# A nanobody against a bacterial NUDIX domain protein

A cysteine, the last residue but one of its chain, was the landmark of this site. It closed a helix in the target, a NUDIX domain-containing protein from Alphaproteobacteria, and that helix and the loop before it formed most of the surface facing the nanobody binder. Each effect reported here rests on a computed assessment of a predicted structure, not on measurement.

Target sequence: MTGRFPVSIKAVLLDQDIAPKDSVWLALNDRAEWELPGGRLEAGEQPPDCLRREVAEELGLNVAVGAILGSWVFEPIPQHPVVIIAYACQRLGQEDARLSAEHRAIARHPVVALAHLPLPGVYRHAIAEALCR

Starting nanobody: EVQLVESGGGLVQPGRSLTLSCAASGFTVSSYLMGWYRQAPGKQRELVAAIGTGGTFYADSVKGRFTISRDNAKNSIYLQMNSLRPEDTALYYCALIGAPGAVGTGSSAAYWGQGTQVTVSS

The two are predicted to dock like this:
Amino acid sequence: MTGRFPVSIKAVLLDQDIAPKDSVWLALNDRAEWELPGGRLEAGEQPPDCLRREVAEELGLNVAVGAILGSWVFEPIPQHPVVIIAYACQRLGQEDARLSAEHRAIARHPVVALAHLPLPGVYRHAIAEALCR
Amino acid sequence: EVQLVESGGGLVQPGRSLTLSCAASGFTVSSYLMGWYRQAPGKQRELVAAIGTGGTFYADSVKGRFTISRDNAKNSIYLQMNSLRPEDTALYYCALIGAPGAVGTGSSAAYWGQGTQVTVSS
């Protein structure tokens, strides 16, 4: 059966300070899973605007939104599918990230050390897509 | 069913080369992001190299020494490891990175092979 899906726009934000693609910004959610920064697309927004808003809210960072990395249906909670659309993003400026009320933690994670994290496969795929471009 | 079978590991002296192979079944390697990971004793598993449709990625510790490649006719990926060092000693895993068919189930797992041991020692 065809249904209506919420759309969540996600950012792959790689750390560019030391070497390209060394680390990725992630946020720890209420289910104790790491996820890409971003969130629900709202009425009247285009996806890049959603990302700028969500990343600013969640990390306190400004970003330039780059290429689309892909889109997928993802079911973070059984029977509650979401369409994920992921974009490559670049941090603008040098300010440190700060925690939003929506997440329990934020952190940069080395892209080589993601295997042990509770990090859904859809986000692993989006990160790897960005690394290989 | 997805299966990944690594081979080509062994004991070699420092400075020598090895080629690891990964034969895949249950999916077409050219359509997915694939990678090589390694795990040394007492350490966390780490990404060594990845290959996708747009290019490749290498960890800083292996750049210039290792080359990942794909042979679509054999549905396989490879890791050419040159100038091997004792620090490269690890169990090496082939992986399908984060793209099981339905994707949307919330799974944290990547699909892994059973691994092939590489030991670099005098």
């Amino acid at each position: 059966m065809t249904g209506r899906f919420p759309v969540s726009i996600k950012a792959v934000l790689l750390d560019q300070d030391i070497a390209p693609k060394d680390s990725v910004w992630l946020a720890l959610n209420d289910r104790a899973e790491w996820e890409l920064p971003g969130g629900r697309l709202e009425a009247g927004e285009q996806p890049p605007d959603c990302l700028r808003r969500e990343v600013a809210e969640e990390l306190g960072l400004n970003v330039a939104v780059g290429a689309i990395l892909g889109s997928w249906v993802f079911e973070p909670i059984p029977q509650h599918p979401v369409v994920i659309i992921a974009y490559a993003c670049q941090r603008l400026g040098q300010e440190d990230a700060r925690l939003s009320a929506e997440h329990r933690a934020i952190a940069r994670h080395p892209v080589v050390a993601l295997a042990h994290l509770p990090l859904p496969g859809v986000y692993r795929h989006a990160i790897a897509e960005a690394l290989c471009r | 069913e997805v299966q990944l079978v690594e081979s080509g590991g062994g004991l070699v002296q420092p400075g020598r080369s090895l080629t690891l192979s990964c034969a895949a079944s249950g999916f077409t390697v050219s359509s997915y992001l694939m990678g090589w990971y390694r795990q040394a004793p007492g350490k966390q598993r780490e990404l060594v190299a990845a290959i996708g449709t747009g290019g490749t990625f290498y960890a800083d510790s292996v750049k210039g020494r290792f080359t990942i490649s794909r042979d679509n006719a054999k549905n396989s990926i490879y890791l050419q490891m040159n100038s091997l060092r004792p620090e490269d000693t690890a169990l090496y895993y082939c992986a399908l990175i984060g793209a099981p068919g339905a994707v949307g189930t919330g799974s944290s797992a990547a699909y892994w092979g059973q691994g092939t041991q590489v030991t670099v020692s005098s």

Residues are numbered sequentially along each chain, not by an antibody scheme. At the start, the binder's Leu33, Phe57 and Ile97 lay against the target helix, while its framework residues Tyr37, Gln44, Glu46, Leu47 and Trp112 covered the target loop around Val112, Ala115 and His116. Each round altered the working design, meaning the best so far, and was compared with it.

## Round 1: S107T and S108R

With S107T and S108R in CDR3, predicted affinity decreased sharply. The binder's Ser107 had formed a backbone hydrogen bond with target Gly121, while its Ser108 had rested on target Pro118 and hydrogen-bonded to Leu119 and Arg124. The variant could not be placed reliably. Larger side chains may have crowded this close approach, though neither substitution was tested alone.

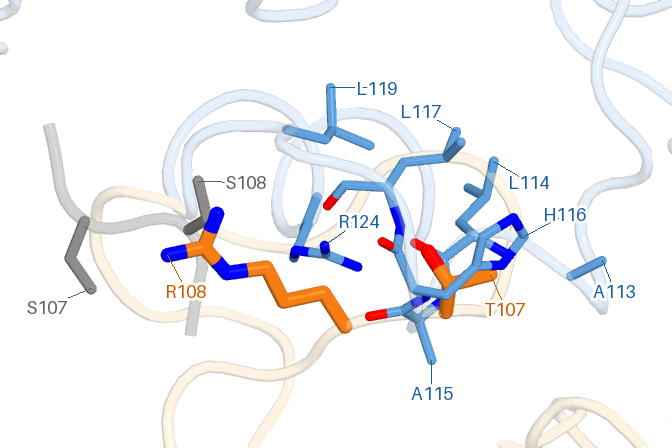
S107T and S108R overlaid on the earlier pose, with old side chains gray, new ones orange and target residues, including Leu119 and Arg124, blue. Each close-up shows one of several predicted models, with close polar atoms joined by dashes; only those that persist from model to model count as bonds in the text.

## Round 2: G104L

G104L, also in CDR3, brought a large decrease in predicted affinity. The glycine had been hydrogen-bonded to target Glu75, backbone to backbone, and the leucine variant had no dependable binding mode. Glycine permits backbone angles that other residues resist, so leucine may have distorted the loop or simply lacked room.

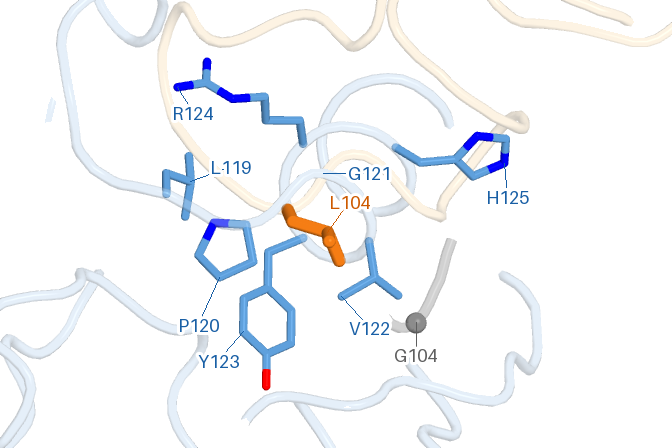
G104L superimposed on the earlier pose, beside target residues Leu119 to His125.

## Round 3: A50D and F57L

The CDR2 substitutions A50D and F57L greatly decreased predicted affinity. The binder's Ala50 had only grazed target Cys132, whereas its Phe57 had covered target Val111, Val112 and Leu131. No convincing complex emerged afterward. Either a charge beside this nonpolar patch or the loss of the broad aromatic ring could have been responsible.

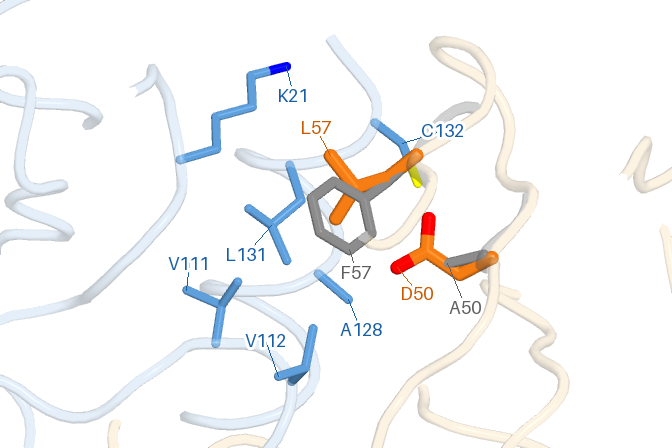
A50D and F57L laid onto the earlier pose, with target Val111, Val112, Leu131 and Cys132.

## Round 4: G52A and G104V

When G52A in CDR2 accompanied G104V in CDR3, predicted affinity decreased steeply. The binder's Gly52 had brushed target Cys132, and its Gly104 had bonded to the backbone of target Glu75. The variant's position was too uncertain to assign contacts. A branched residue at 104 may have strained the loop, as suspected in round 2, but the alanine could also have contributed.

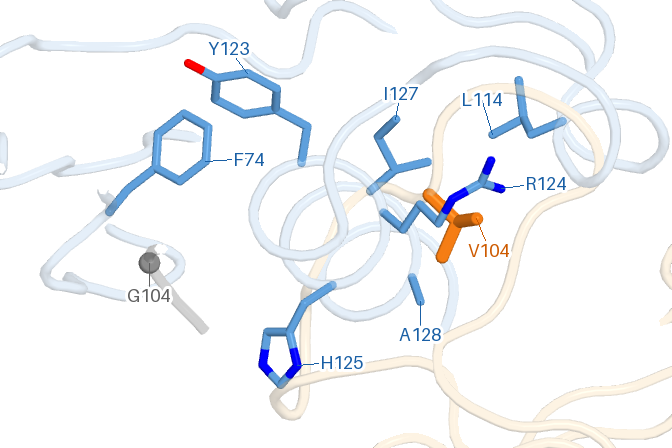
G104V overlaid on the earlier pose, near target Phe74, Tyr123, Arg124 and His125.

## Round 5: G52I

On its own, G52I in CDR2 decreased predicted affinity by a wide margin. Isoleucine packed against target Cys132, which glycine had scarcely reached. However, the backbone hydrogen bond from binder Gly55 to that cysteine disappeared, as did the contacts of binder Ile97 with target Ala128 and binder Ser108 with target Leu119. The added bulk probably acted as a wedge between the partners.

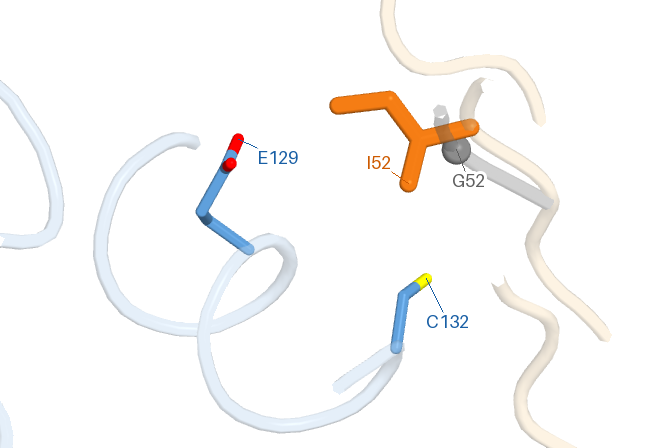
G52I beside target Glu129 and Cys132.

## Round 6: G106M and S107M

G106M and S107M put adjacent methionines into CDR3, and predicted affinity decreased greatly. The binder's Gly106 had skimmed target Phe74, Glu75 and Pro120, and its Ser107 had bonded to the backbone of target Gly121. No trustworthy arrangement was found for the variant. Long side chains may have been hard to fit where the loop approached through its main chain.

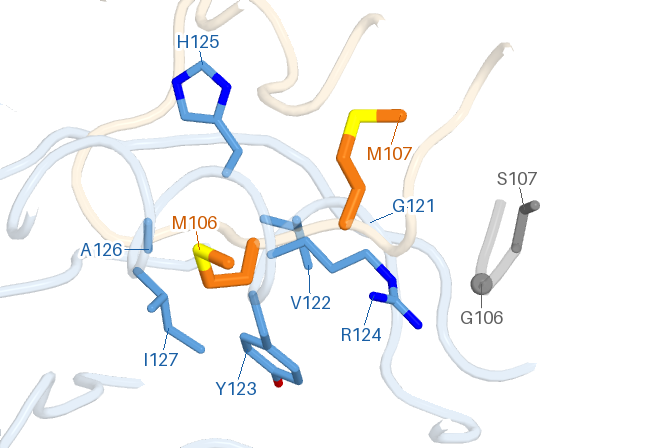
G106M and S107M superimposed on the earlier pose, with target residues Gly121 to Ile127.

## Round 7: G55I

After G55I in CDR2, predicted affinity decreased sharply. The glycine had shared a backbone hydrogen bond with target Cys132, and with isoleucine there the nanobody's placement became uncertain. Although such a bond needs no side chain, it does need a particular loop shape, which a branched residue plausibly disfavored.

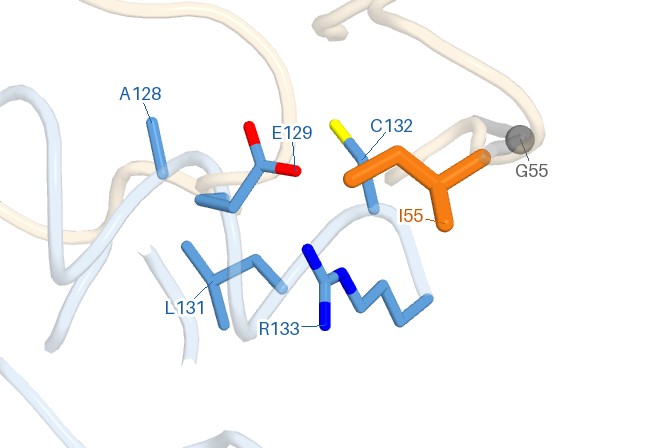
G55I laid onto the earlier pose, near target Leu131, Cys132 and Arg133.

## Round 8: F57H and A99H

Combining F57H in CDR2 with A99H in CDR3 gave a large decrease in predicted affinity. The binder's Phe57 had lain on target Val111, Val112 and Leu131, while its Ala99 had no consistent partner. The new contacts could not be established. Histidine keeps a ring but is more polar than phenylalanine, making position 57 the likelier cause, although this pair could not prove it.

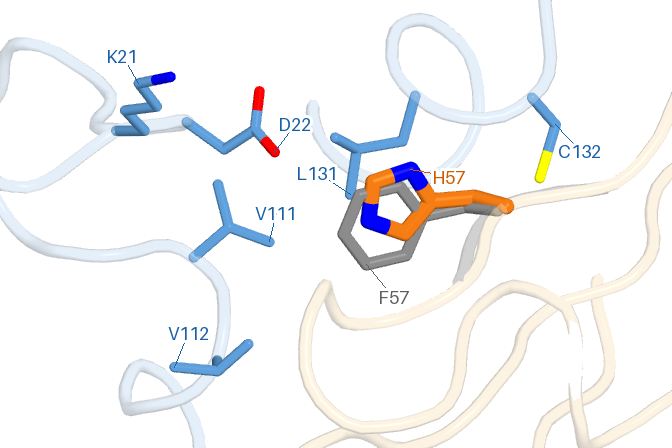
F57H with target Val111, Val112, Leu131 and Cys132.

## Round 9: G104T and S107D

The CDR3 pair G104T and S107D decreased predicted affinity heavily, so the starting nanobody remained the working design. The original residues had made backbone hydrogen bonds to target Glu75 and Gly121, respectively, and the variant had no well-defined orientation. Polar replacements fared no better here than nonpolar ones had, which suggested a problem of loop geometry.

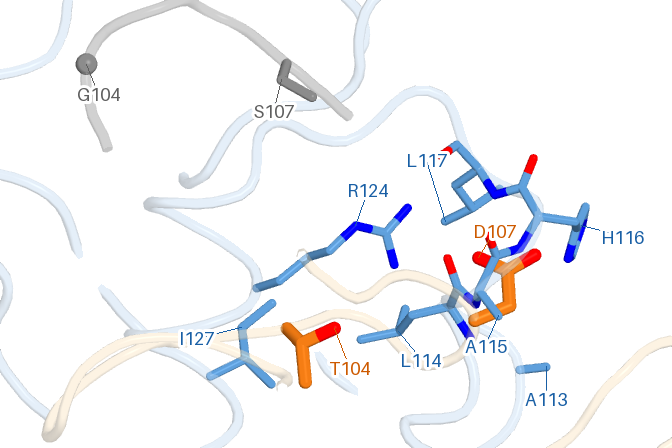
G104T and S107D overlaid on the earlier pose, with target Ala115, His116 and Arg124.

## Round 10: I97L

With I97L in CDR3, predicted affinity decreased, and isoleucine was retained. It had packed against target Arg124 and Ala128, whereas leucine made only glancing contact with Ala128. The two side chains are isomers, so the difference probably lay in shape: branching next to the backbone seemed to fit this turn of the helix better.

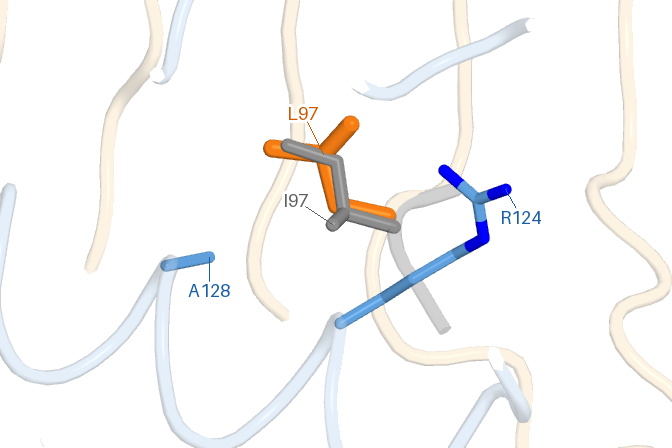
I97L beside target Arg124 and Ala128.

## Round 11: L33F

L33F in CDR1 increased predicted affinity and entered the working design. Phenylalanine met the same target residues as leucine had: His125, Ala128, Glu129 and Cys132. Its flat ring may have covered that helical face more fully. The gain came even though binder Ile97 lost contact with target Ala128, and binder Ser107 and Ser108 lost their hydrogen bonds to target Gly121 and Leu119.

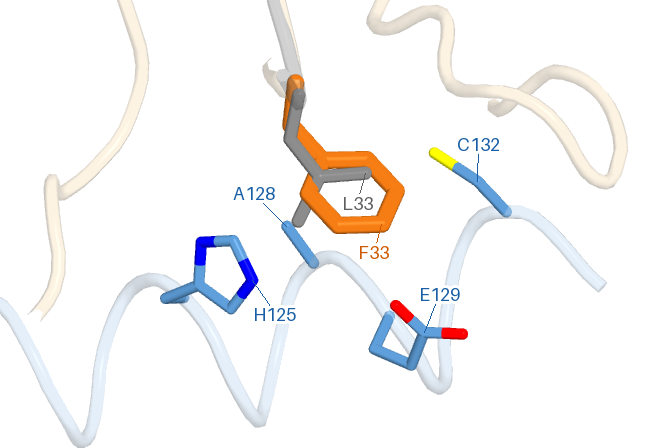
L33F with target His125, Ala128, Glu129 and Cys132.

## Round 12: A109D and A110I

When A109D and A110I were made in CDR3, predicted affinity increased, and both were carried forward. The binder's Ala109 had just reached target Gly121, and its Ala110 had made no lasting contact. Now Asp109 lay against target Arg124 and formed a salt bridge with it, while binder Ile110 packed against target Ala115 and Arg124. Arginine offers both a charged tip and a hydrocarbon stem, so either substitution, or both, could have supplied the benefit.

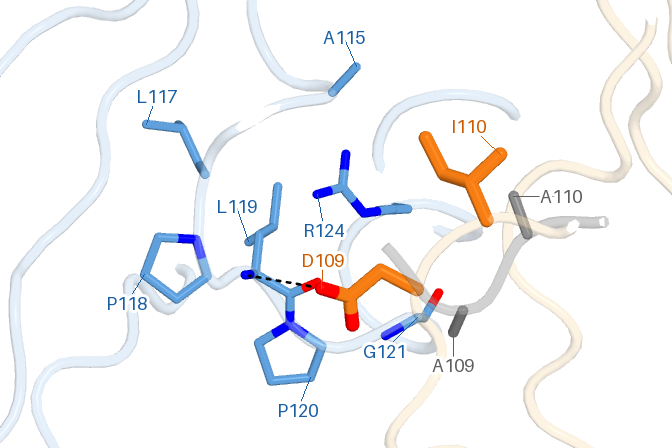
A109D and A110I with target Ala115, Gly121 and Arg124.

## Round 13: F33H and G54I

F33H in CDR1 and G54I in CDR2 left predicted affinity essentially unchanged and were not adopted. The binder's His33 kept the ring's helix contacts and added a hydrogen bond to target Glu129. Its Ile54 only brushed target Cys132, where glycine had brushed both Cys132 and Arg133. Binder Asp109 lost its salt bridge to target Arg124, so gains and losses may have cancelled.

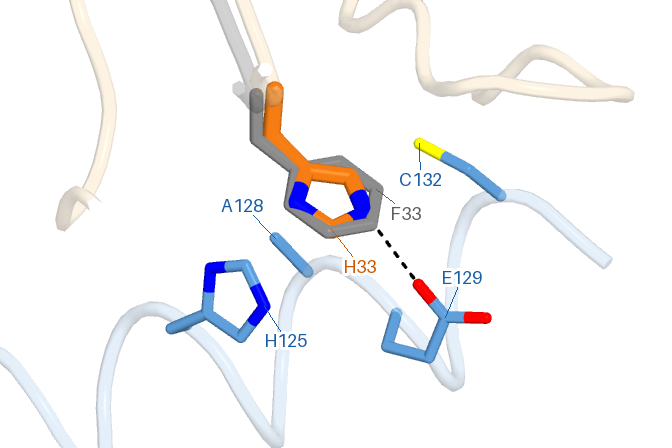
F33H beside target His125, Ala128, Glu129 and Cys132.

## Round 14: F33W and V103L

Pairing F33W in CDR1 with V103L in CDR3 decreased predicted affinity steeply. Tryptophan preserved the helix contacts and hydrogen-bonded to target Glu129. The binder's Val103 had lightly touched target Val73, leucine found no steady partner, and binder Asp109 lost its salt bridge. These changes resembled those of round 13 and did not explain so large a fall. An oversized ring or a reshaped CDR3 remained possible.

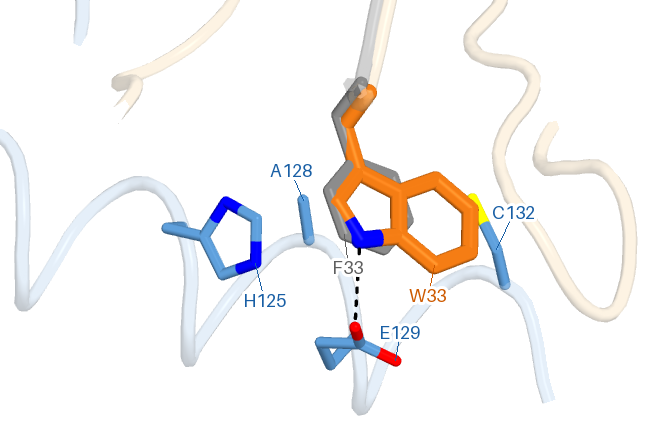
F33W with target His125, Ala128, Glu129 and Cys132.

## Round 15: A50M and P100I

With A50M in CDR2 and P100I in CDR3, predicted affinity held about level, and neither was kept. Methionine extended alanine's marginal touch on target Cys132 into packing against Ala128, Leu131 and Cys132. Isoleucine, like proline, sat on target Trp72, Val122 and His125. Binder Asp109 gained contact with target Gly121 but lost its salt bridge, and binder Phe57 parted from target Val112. The new packing apparently only offset what was lost.

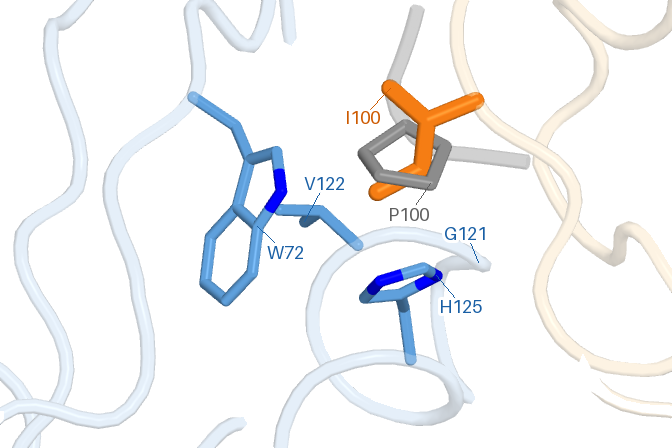
P100I beside target Trp72, Gly121, Val122 and His125.

## Round 16: G52N and G55T

G52N and G55T, both in CDR2, produced a large decrease in predicted affinity. The binder's Asn52 pressed on target Cys132, which glycine had only grazed. Its Thr55 packed against target Cys132 and Arg133 but lacked glycine's backbone hydrogen bond. Binder Gly104 regained its earlier bond to target Glu75, while binder Asp109 lost its salt bridge. As in round 5, side-chain bulk seemed a poor exchange for backbone pairing with the cysteine.

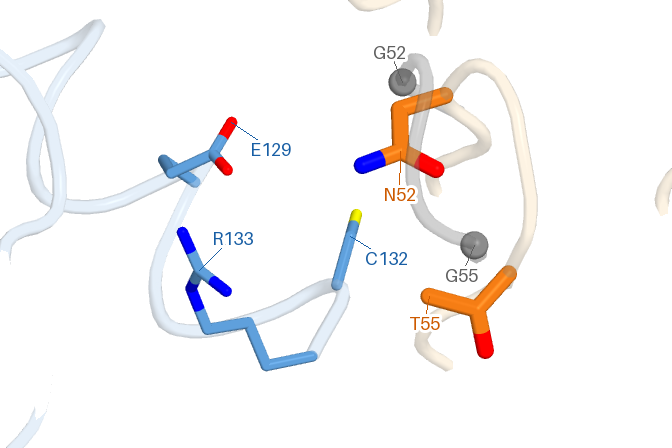
G52N and G55T with target Glu129, Cys132 and Arg133.

## Round 17: A99H

A99H alone in CDR3 made little difference to predicted affinity, and the working design stood. Histidine lightly touched target Gly121, where alanine had no regular contact, and binder Asp109 again lost its salt bridge. This tolerance pointed to F57H as the main liability in round 8, although the surrounding sequence had since changed.

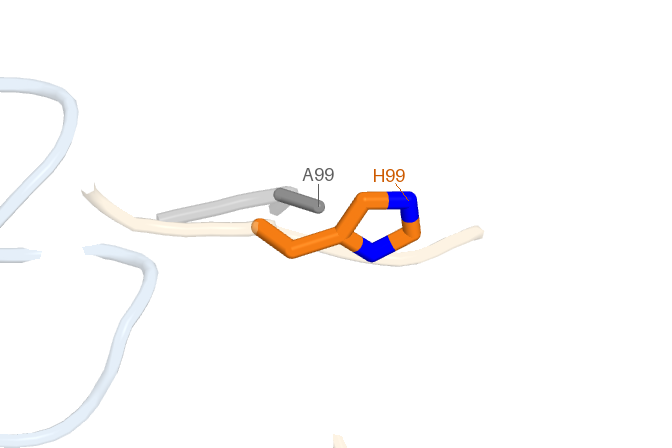
A99H, with no target residue near enough to be drawn.

## What the predictions favor

The best design was that of round 12, carrying L33F, A109D and A110I. Its predicted affinity was greatly increased over the start, and its interface was modelled with confidence.

Final nanobody: EVQLVESGGGLVQPGRSLTLSCAASGFTVSSYFMGWYRQAPGKQRELVAAIGTGGTFYADSVKGRFTISRDNAKNSIYLQMNSLRPEDTALYYCALIGAPGAVGTGSSDIYWGQGTQVTVSS

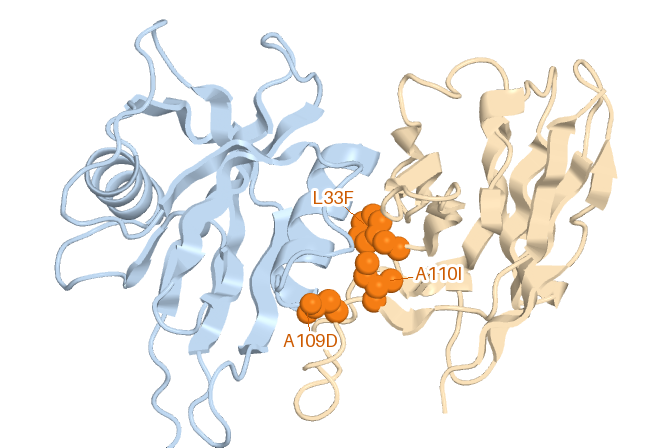
The final complex, with the target pale blue, the binder pale orange and the side chains changed by L33F, A109D and A110I as orange spheres.

Along the target helix, the predictions favored a medium-sized ring at binder position 33, where phenylalanine surpassed leucine, and isoleucine over leucine at binder position 97. They also favored keeping binder Phe57 on the nonpolar patch of target Val111, Val112 and Leu131. A nonpolar residue at binder position 100 covered target Trp72, Val122 and His125, while the binder's Tyr37, Gln44, Leu47 and Trp112 held the target loop. Around target Arg124, the preferred pairing was an acid at binder position 109 and a branched hydrophobic residue at 110, although several variants lost the salt bridge at no net predicted cost.

The changes to avoid were larger side chains at the binder's Gly52, Gly55 and Gly104. On the less direct evidence of paired substitutions, the predictions also argued against replacing its Phe57, enlarging its residues 106 to 108, or combining Trp33 with Leu103. At target Cys132, they favored a CDR2 turn compact enough to meet the end of the helix backbone to backbone.